# Mutating a nanobody against an Rgg regulator domain

How can a binder cover hydrophobic side chains while satisfying the charges that surround them? That was the problem posed by a largely helical site on the HTH-type transcriptional regulator Rgg C-terminal domain-containing protein from Leuconostoc, where tyrosine, leucine and isoleucine lay among lysines and a glutamate.

Target sequence: MYSKVGTDITDFRNDLNEKYTSTDMTTLKQRYLKIKESSTLTPKNKHHLLMIQATIYHVTFKMATEADQASLLNYFDKIMRWQLYDIYLLECTLNMLHTEKIKPYISDILTQYMAQENKSISHEIVATLMLKYLESSIVQKKDVITEWILSKLSHLKIRENSNFDLWLLFLTALYKQDTDKIDRAYVVTDYLNDPCLKKKFNRIQSAYTKNLIN

Starting nanobody (VHH): EVQLVESGGRLVRTGGSLRLSCAASGFTSSLQAMGWFRQAPGKEREVVAAIRLLSGSTWHADFVKGRFTISRDNAKNTVYLQMNSLKPEDTAVYYCAAAYFVADLNTEKDYDYWGQGTQVTVSS

A model of the two together, with the target as the first chain:
Amino acid sequence: MYSKVGTDITDFRNDLNEKYTSTDMTTLKQRYLKIKESSTLTPKNKHHLLMIQATIYHVTFKMATEADQASLLNYFDKIMRWQLYDIYLLECTLNMLHTEKIKPYISDILTQYMAQENKSISHEIVATLMLKYLESSIVQKKDVITEWILSKLSHLKIRENSNFDLWLLFLTALYKQDTDKIDRAYVVTDYLNDPCLKKKFNRIQSAYTKNLIN
Amino acid sequence: EVQLVESGGRLVRTGGSLRLSCAASGFTSSLQAMGWFRQAPGKEREVVAAIRLLSGSTWHADFVKGRFTISRDNAKNTVYLQMNSLKPEDTAVYYCAAAYFVADLNTEKDYDYWGQGTQVTVSS
């Protein structure tokens, strides 16, 4: 059953994030089809479809069609003040968008966060957004963007929780080709008994060492 | 592993009809979609028609609307392409493709499994 339109964006985003480390997308594929074939396809339902699609695509690092990317970028181009709905739409779709094209939106969100001008932008939101953006930039092999993200993370001193720190450690080590730290990250996934996270790291590493951009 | 076997391609005259078949096997969960693609010599591959296997919803390219019809037989795990009013420009290798997930039926990058192709030749 798909989530309620309007007031449910946080619950919808949190549900997708719980599945972000999984390789089994069967439930999300079924949810996508139910929304796609409903009798009414509202603008919010179209955004929900794109968020589900991006979650499914992250497993194999597939990119959206240029038409779908353009539709999202046109929506983001009109934003003056980032509200929670808009931030979560970007967060949950960015992995299937060209990382260079979304940098202005990320930069604007960071500017509003650092200036404390926008209460919709919490520390947790920035941490999650930057982590997902970092992953995407590494997989797409966009070194200039990756360095920019790492610099911002260092200056902001963003700390969220142990899972954030482990992901950041792994991604940074992968980018820098620090095999000792990569091995240590895998050991931590074993200690936590988290085979889904271990499989996620392996998929990222495989994508980075291969040319798997779709 | 998903395997797709096409059949039915042959030489036909302009204005003729032909039916292509594609049987699917080896899938481990429900396939969402199957479709027909074609590639003429020196041209890029293009989507011709596709179908959602559960609902039966179809998509057809504009260049074949009214002439080609995709259909399914779920009991046989087979899709068909009925090709009528054939033109010389329909000459191509026709490929069957399948996917566990498609965003839209015409999203070629979602089709991960492909048959060997079957040649259709339409003579003047």

All structures and binding outcomes here were predicted by computation, not measured. Residues are numbered sequentially along each chain, without an antibody numbering scheme.

In the starting model, the binder's CDR3 loop supplied most of the contacts, reaching from the target's helices to the loop containing target K62. CDR1 met target K29, and CDR2 met target L33 and E37. Each variant was made from, and compared with, the best design so far, called the incumbent.

## 1. Y100->A/F101->M

The computed result for Y100->A/F101->M was much weaker binding. In the binder's CDR3, F101 had packed against target K29, Y32, I56 and Y57, while Y100 only grazed target K29. The variant could not be placed reliably. Trading a flat ring for flexible methionine may have loosened the packing, but neither mutation was tested alone.

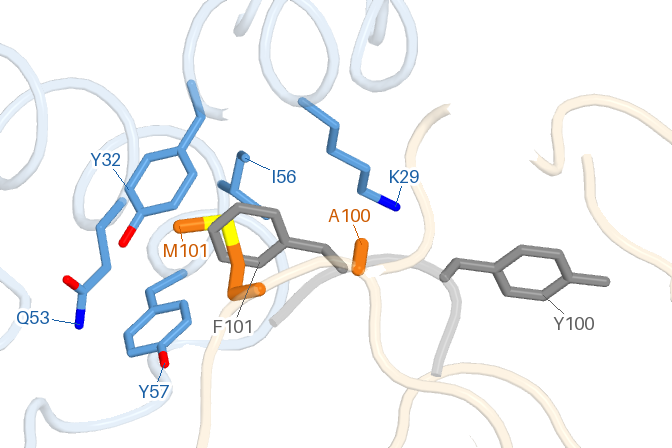
Y100->A/F101->M, with old side chains in gray, new ones in orange, and target K29, Y32, Q53, I56 and Y57 in blue. In every panel, a dashed line is a polar contact in that particular model; the discussion ignores those that don't recur across predictions.

## 2. D112->K

With D112->K introduced, binding was predicted to weaken sharply. This CDR3 aspartate had formed a salt bridge with target K62. No dependable pose emerged, but the charge reversal plausibly turned attraction into repulsion between lysines.

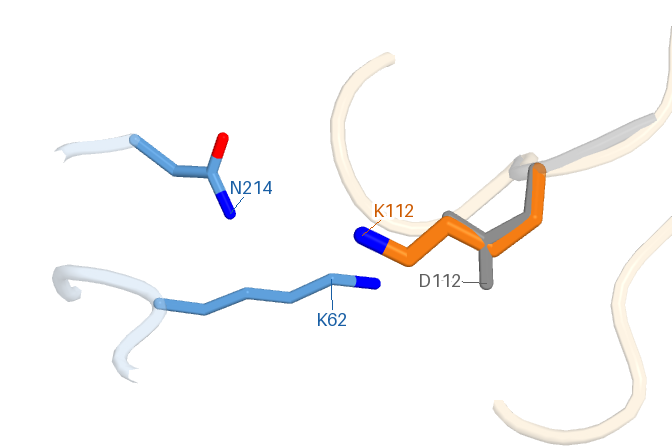
D112->K, overlaid on the incumbent's pose, beside target K62 and N214.

## 3. F101->H

For the F101->H variant, modelled binding deteriorated greatly, and the binder's placement became uncertain. Histidine kept an aromatic ring, but a smaller and more polar one. It probably suited the hydrophobic surface of target Y32, I56 and Y57 poorly, since burying ring nitrogens without hydrogen-bond partners is costly.

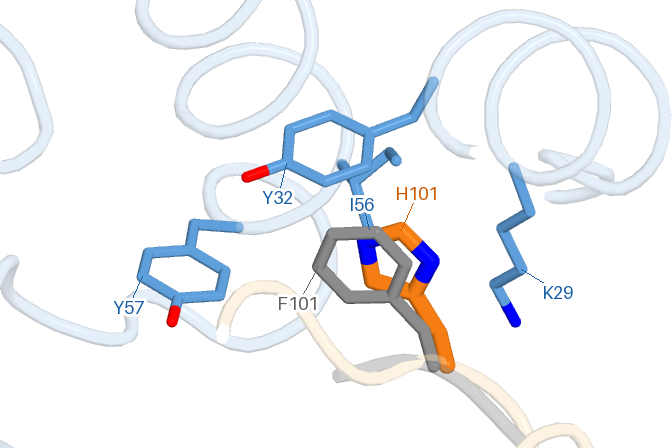
F101->H, overlaid on the incumbent's pose, among target K29, Y32, I56 and Y57.

## 4. S55->D/D110->A

Much weaker binding was computed for S55->D/D110->A, with no convincing complex. Binder S55 in CDR2 had hydrogen-bonded to target E37, while D110 in CDR3 had both hydrogen-bonded to and rested against target Y57. Aspartate at 55 may have repelled the glutamate, and alanine at 110 offered no side-chain hydrogen bond. Either could have been responsible.

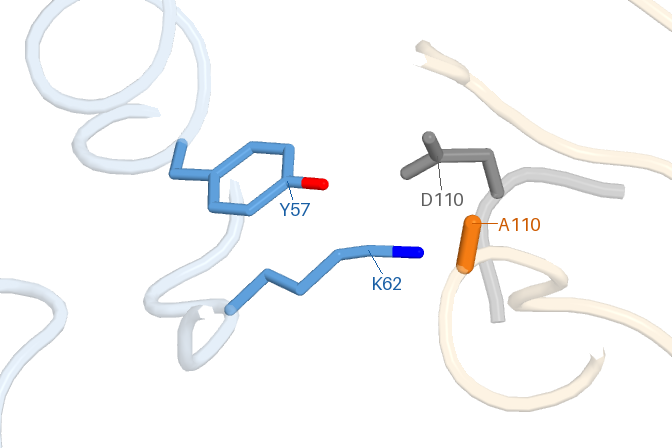
D110->A beside target Y57 and K62.

## 5. F101->L/A103->L

Introducing F101->L/A103->L was predicted to weaken binding severely. Binder A103 in CDR3 had sat against target Q53, its backbone hydrogen-bonded to target Y32. Leucine might have crowded that spot while the other mutation removed the ring at 101, although there was no reliable pose to confirm either idea.

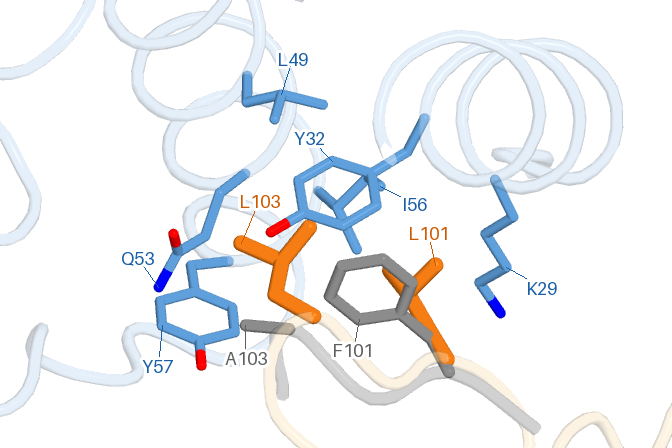
F101->L/A103->L, overlaid on the incumbent's pose, with target K29, Y32, L49, Q53, I56 and Y57.

## 6. D110->I

For D110->I, predicted binding fell steeply, and the binder found no well-defined position. Isoleucine could in principle pack against target Y57, but its side chain could not replace the aspartate's hydrogen bond. Hydrophobic bulk was apparently no substitute for a short polar group.

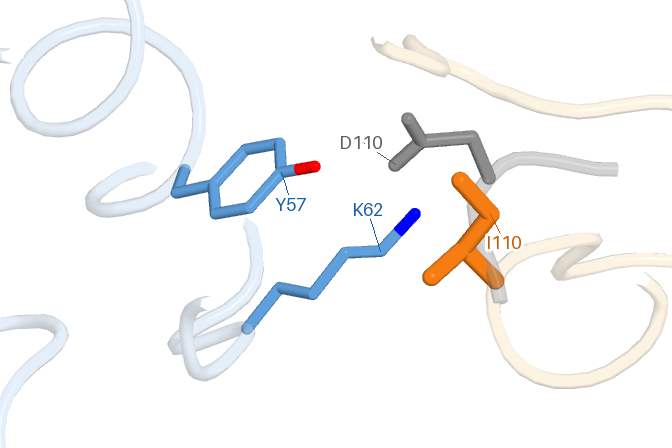
D110->I beside target Y57 and K62.

## 7. S57->T/F101->I

The computation gave much weaker binding for S57->T/F101->I, so the starting design remained the incumbent. Binder S57 in CDR2 had only brushed target E37, whereas F101 had packed extensively. That made the branched, nonaromatic isoleucine the likelier cause, though the mutations were not separated and the new contacts could not be established.

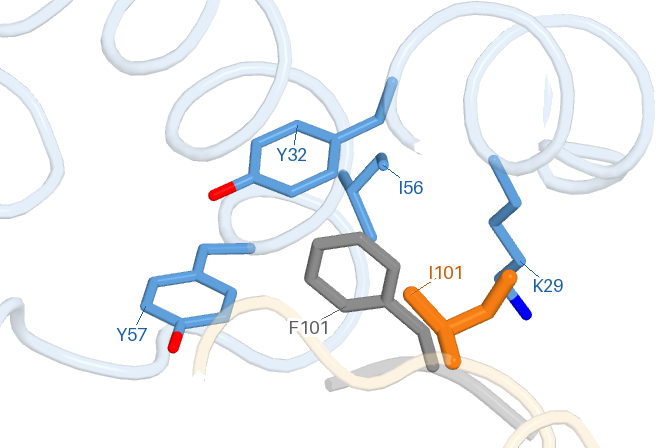
F101->I, overlaid on the incumbent's pose, among target K29, Y32, I56 and Y57.

## 8. Q32->N/A103->S

With Q32->N/A103->S introduced, binding was predicted to improve, and both mutations were carried forward. Binder Q32 in CDR1 had hydrogen-bonded to the backbone of target K29, which the shorter asparagine scarcely reached. Binder S103 lay lightly against target Y32, K36, Q53 and Y57, without alanine's backbone hydrogen bond or closer packing.

Elsewhere, the backbone of binder Y100 gained a hydrogen bond to target K29, while that of binder K109 lost one to target K62. These contacts did not readily explain the gain, and neither mutation could be credited alone.

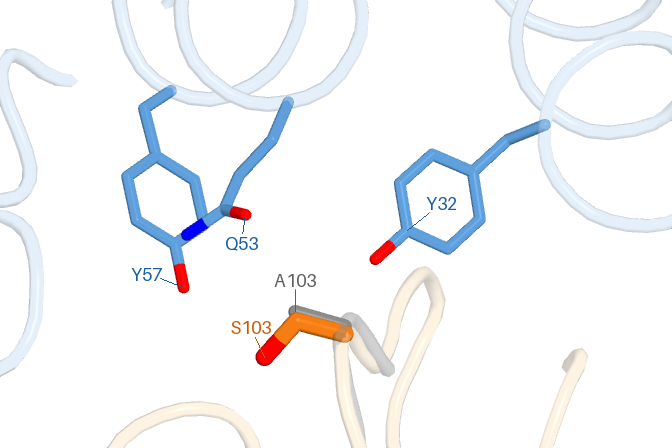
A103->S beside target Y32, Q53 and Y57.

## 9. R52->Q

For the R52->Q variant, modelled binding improved, making it the new incumbent. In CDR2, arginine had packed against target L33 and formed a salt bridge with target E37. Glutamine kept the packing and gave up the bridge, while binder S103 settled against target Q53.

A salt bridge does not always repay the cost of stripping water from its charges and immobilizing a long side chain. Neutral glutamine may have covered the leucine more cheaply.

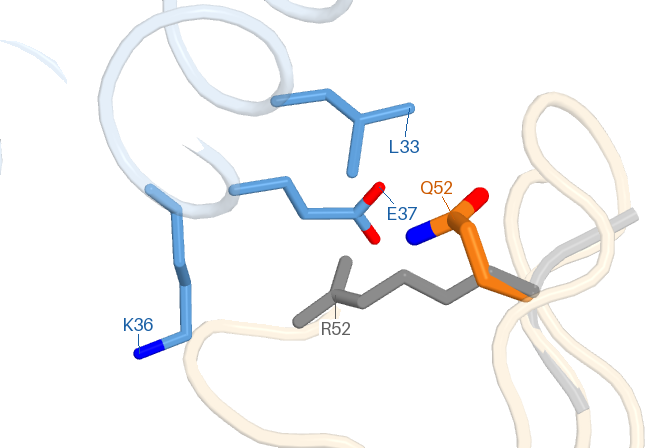
R52->Q beside target L33, K36 and E37.

## 10. D110->Y

Far weaker binding was computed for D110->Y. In the incumbent, binder D110 had packed against and hydrogen-bonded to target Y57, with its backbone bonded to target K62. Tyrosine lost those hydrogen bonds but packed against target Y57, K62 and T65 and bonded to the backbones of target M63 and T65. The backbone of binder S103 also gained a bond to target K36.

The broader contact apparently did not make up for losing aspartate's charge or compact geometry.

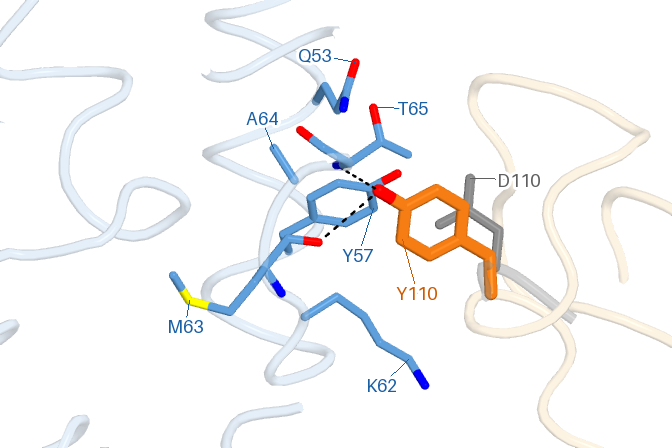
D110->Y with target Q53, Y57, K62, M63, A64 and T65.

## 11. D110->E

When D110->E was introduced, predicted binding weakened greatly. Glutamate retained the hydrogen bonds to target Y57 and K62 but no longer packed against the tyrosine. Binder S57 lost a hydrogen bond to target E37, binder F101 lost its packing against target K29, and the backbone bond of binder S103 switched from target Y32 to K36.

Accommodating an extra methylene may have shifted the wider interface, suggesting that length mattered even with the charge preserved.

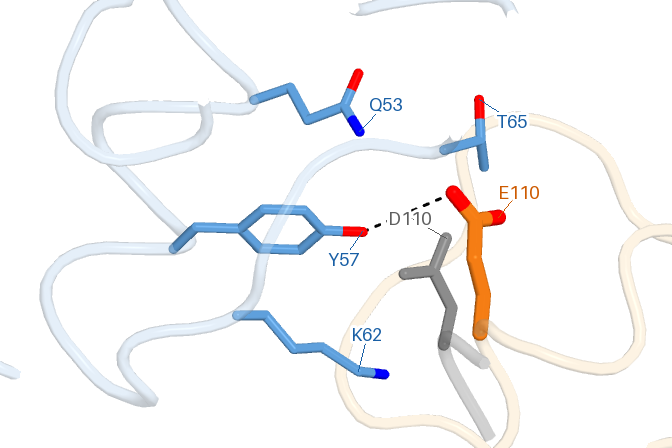
D110->E with target Q53, Y57, K62 and T65.

## 12. F101->Y/D110->E

For F101->Y/D110->E, modelled binding deteriorated severely, leaving no trustworthy pose. The variant added a hydroxyl to the ring that had lain against target K29, Y32, Q53, I56 and Y57. Because glutamate at 110 had already been unfavorable alone, this pair revealed little about the tyrosine.

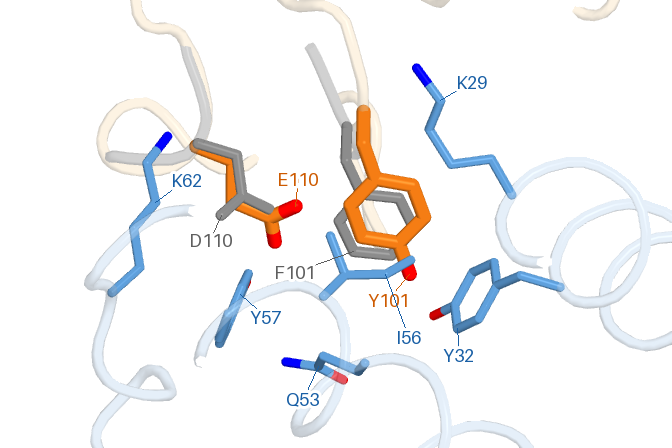
F101->Y/D110->E, overlaid on the incumbent's pose, with target K29, Y32, Q53, I56, Y57 and K62.

## 13. Q52->D

The computed outcome for Q52->D was much weaker binding. The shorter aspartate hardly reached target L33, and binder S57 lost its hydrogen bond to target E37. New packing of binder S55 against target L33 and a backbone bond from binder S103 to target K36 did not compensate.

Compared with arginine and glutamine, aspartate probably suffered both from its short reach and from bringing negative charge near target E37.

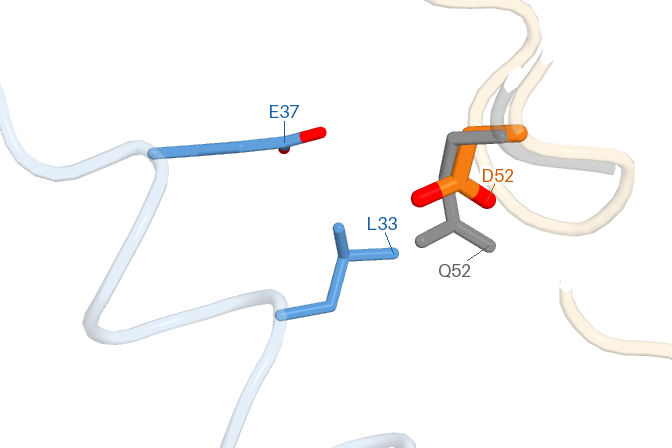
Q52->D beside target L33 and E37.

## 14. F101->L

With F101->L introduced alone, binding was predicted to weaken drastically, and no clear binding mode remained. Unlike variant 5, this isolated the loss of the ring. Leucine was still hydrophobic, so the patch around target Y32, I56 and Y57 seemed to require phenylalanine's size and flat face as well.

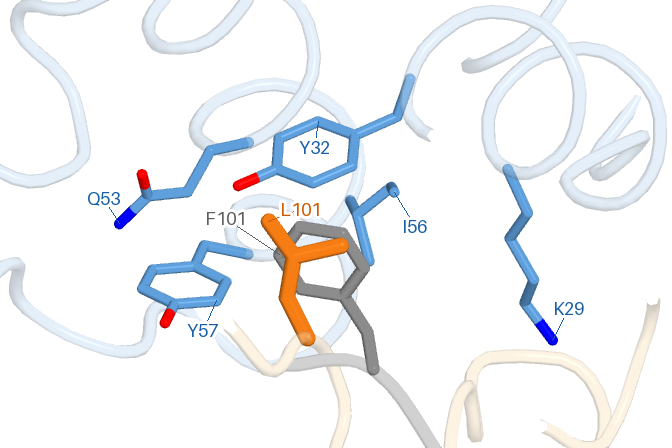
F101->L among target K29, Y32, Q53, I56 and Y57.

## 15. D104->Q/D110->W

For D104->Q/D110->W, predicted binding dropped sharply, and the complex could not be modelled with confidence. Binder D104 in CDR3 had formed a salt bridge with target K36, which neutral glutamine could not reproduce. Tryptophan at 110 may also have been too bulky beside target Y57. Their separate effects remained unknown.

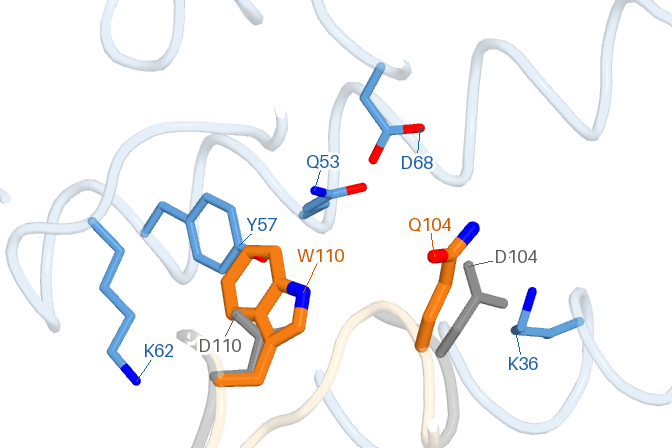
D104->Q/D110->W, overlaid on the incumbent's pose, with target K36, Q53, Y57, K62 and D68.

## 16. F101->Y

Much weaker binding was computed for F101->Y alone, again without a reliable pose. The ring was preserved, so the added hydroxyl was the only difference. It may have clashed within the patch around target Y32, I56 and Y57, or been buried without a partner.

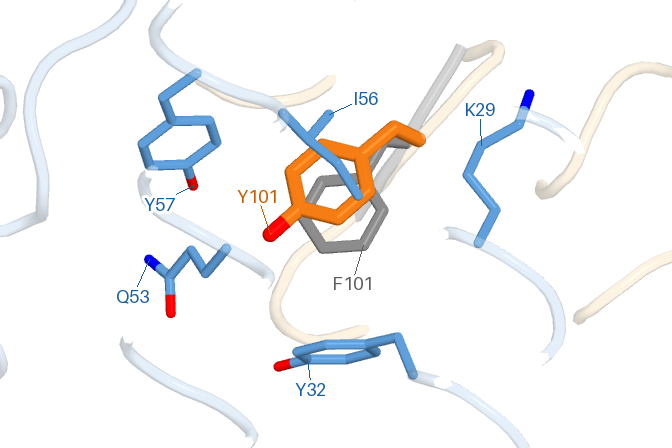
F101->Y, overlaid on the incumbent's pose, among target K29, Y32, Q53, I56 and Y57.

## 17. S57->Y/D110->T

Introducing S57->Y/D110->T was predicted to weaken binding greatly, and the incumbent was kept. Binder S57 had hydrogen-bonded to target E37, a geometry that a much longer tyrosine was unlikely to preserve. Threonine at binder position 110 removed the carboxylate that had met target Y57. With the pose unresolved, either mutation remained a possible cause.

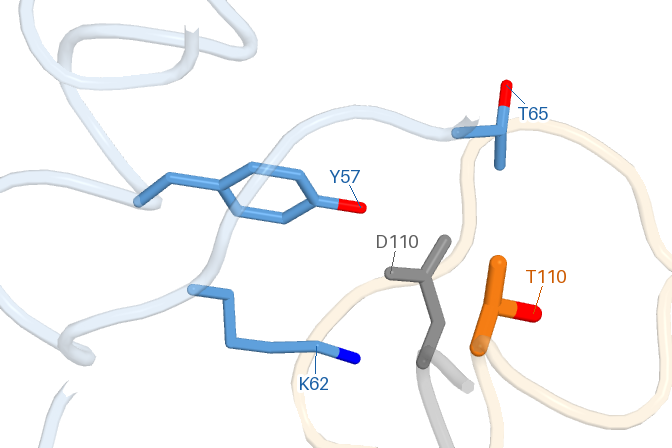
D110->T beside target Y57, K62 and T65.

## The resulting design and what the target favored

The best design was variant 9, carrying Q32->N/R52->Q/A103->S. It was predicted to bind better than the starting nanobody, with moderate confidence in its modelled interface.

Final sequence: EVQLVESGGRLVRTGGSLRLSCAASGFTSSLNAMGWFRQAPGKEREVVAAIQLLSGSTWHADFVKGRFTISRDNAKNTVYLQMNSLKPEDTAVYYCAAAYFVSDLNTEKDYDYWGQGTQVTVSS

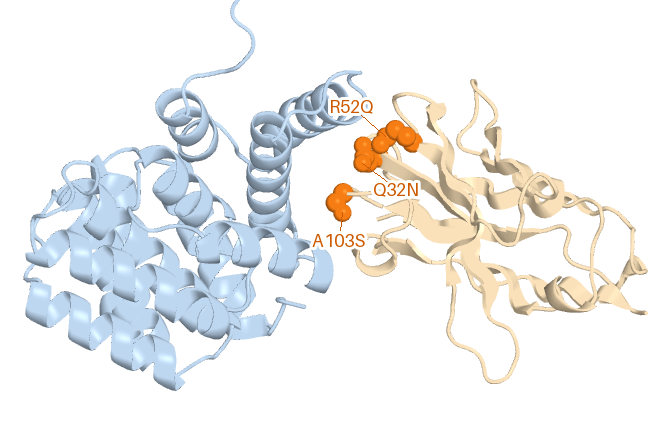
The whole final complex, with the target in pale blue, the binder in pale orange and the side chains from Q32->N/R52->Q/A103->S as orange spheres.

The predictions favored an interface carried by CDR3. Binder position 101 called for phenylalanine's nonpolar ring against target K29, Y32, Q53, I56 and Y57, and position 110 for a short aspartate hydrogen-bonded to target Y57. Binder D112 and D104 paired with target K62 and K36 respectively, although D104 was never changed alone.

In CDR2, the predictions preferred neutral glutamine at 52, long enough to cover target L33, while serines at 55 and 57 supplied hydrogen bonds to target E37. Binder N32 and S103 were supported only as a pair.

The changes to avoid, according to these models, were aliphatic or more polar replacements at binder position 101, longer or hydrophobic side chains at 110, positive charge at 112 and a short acidic residue at 52.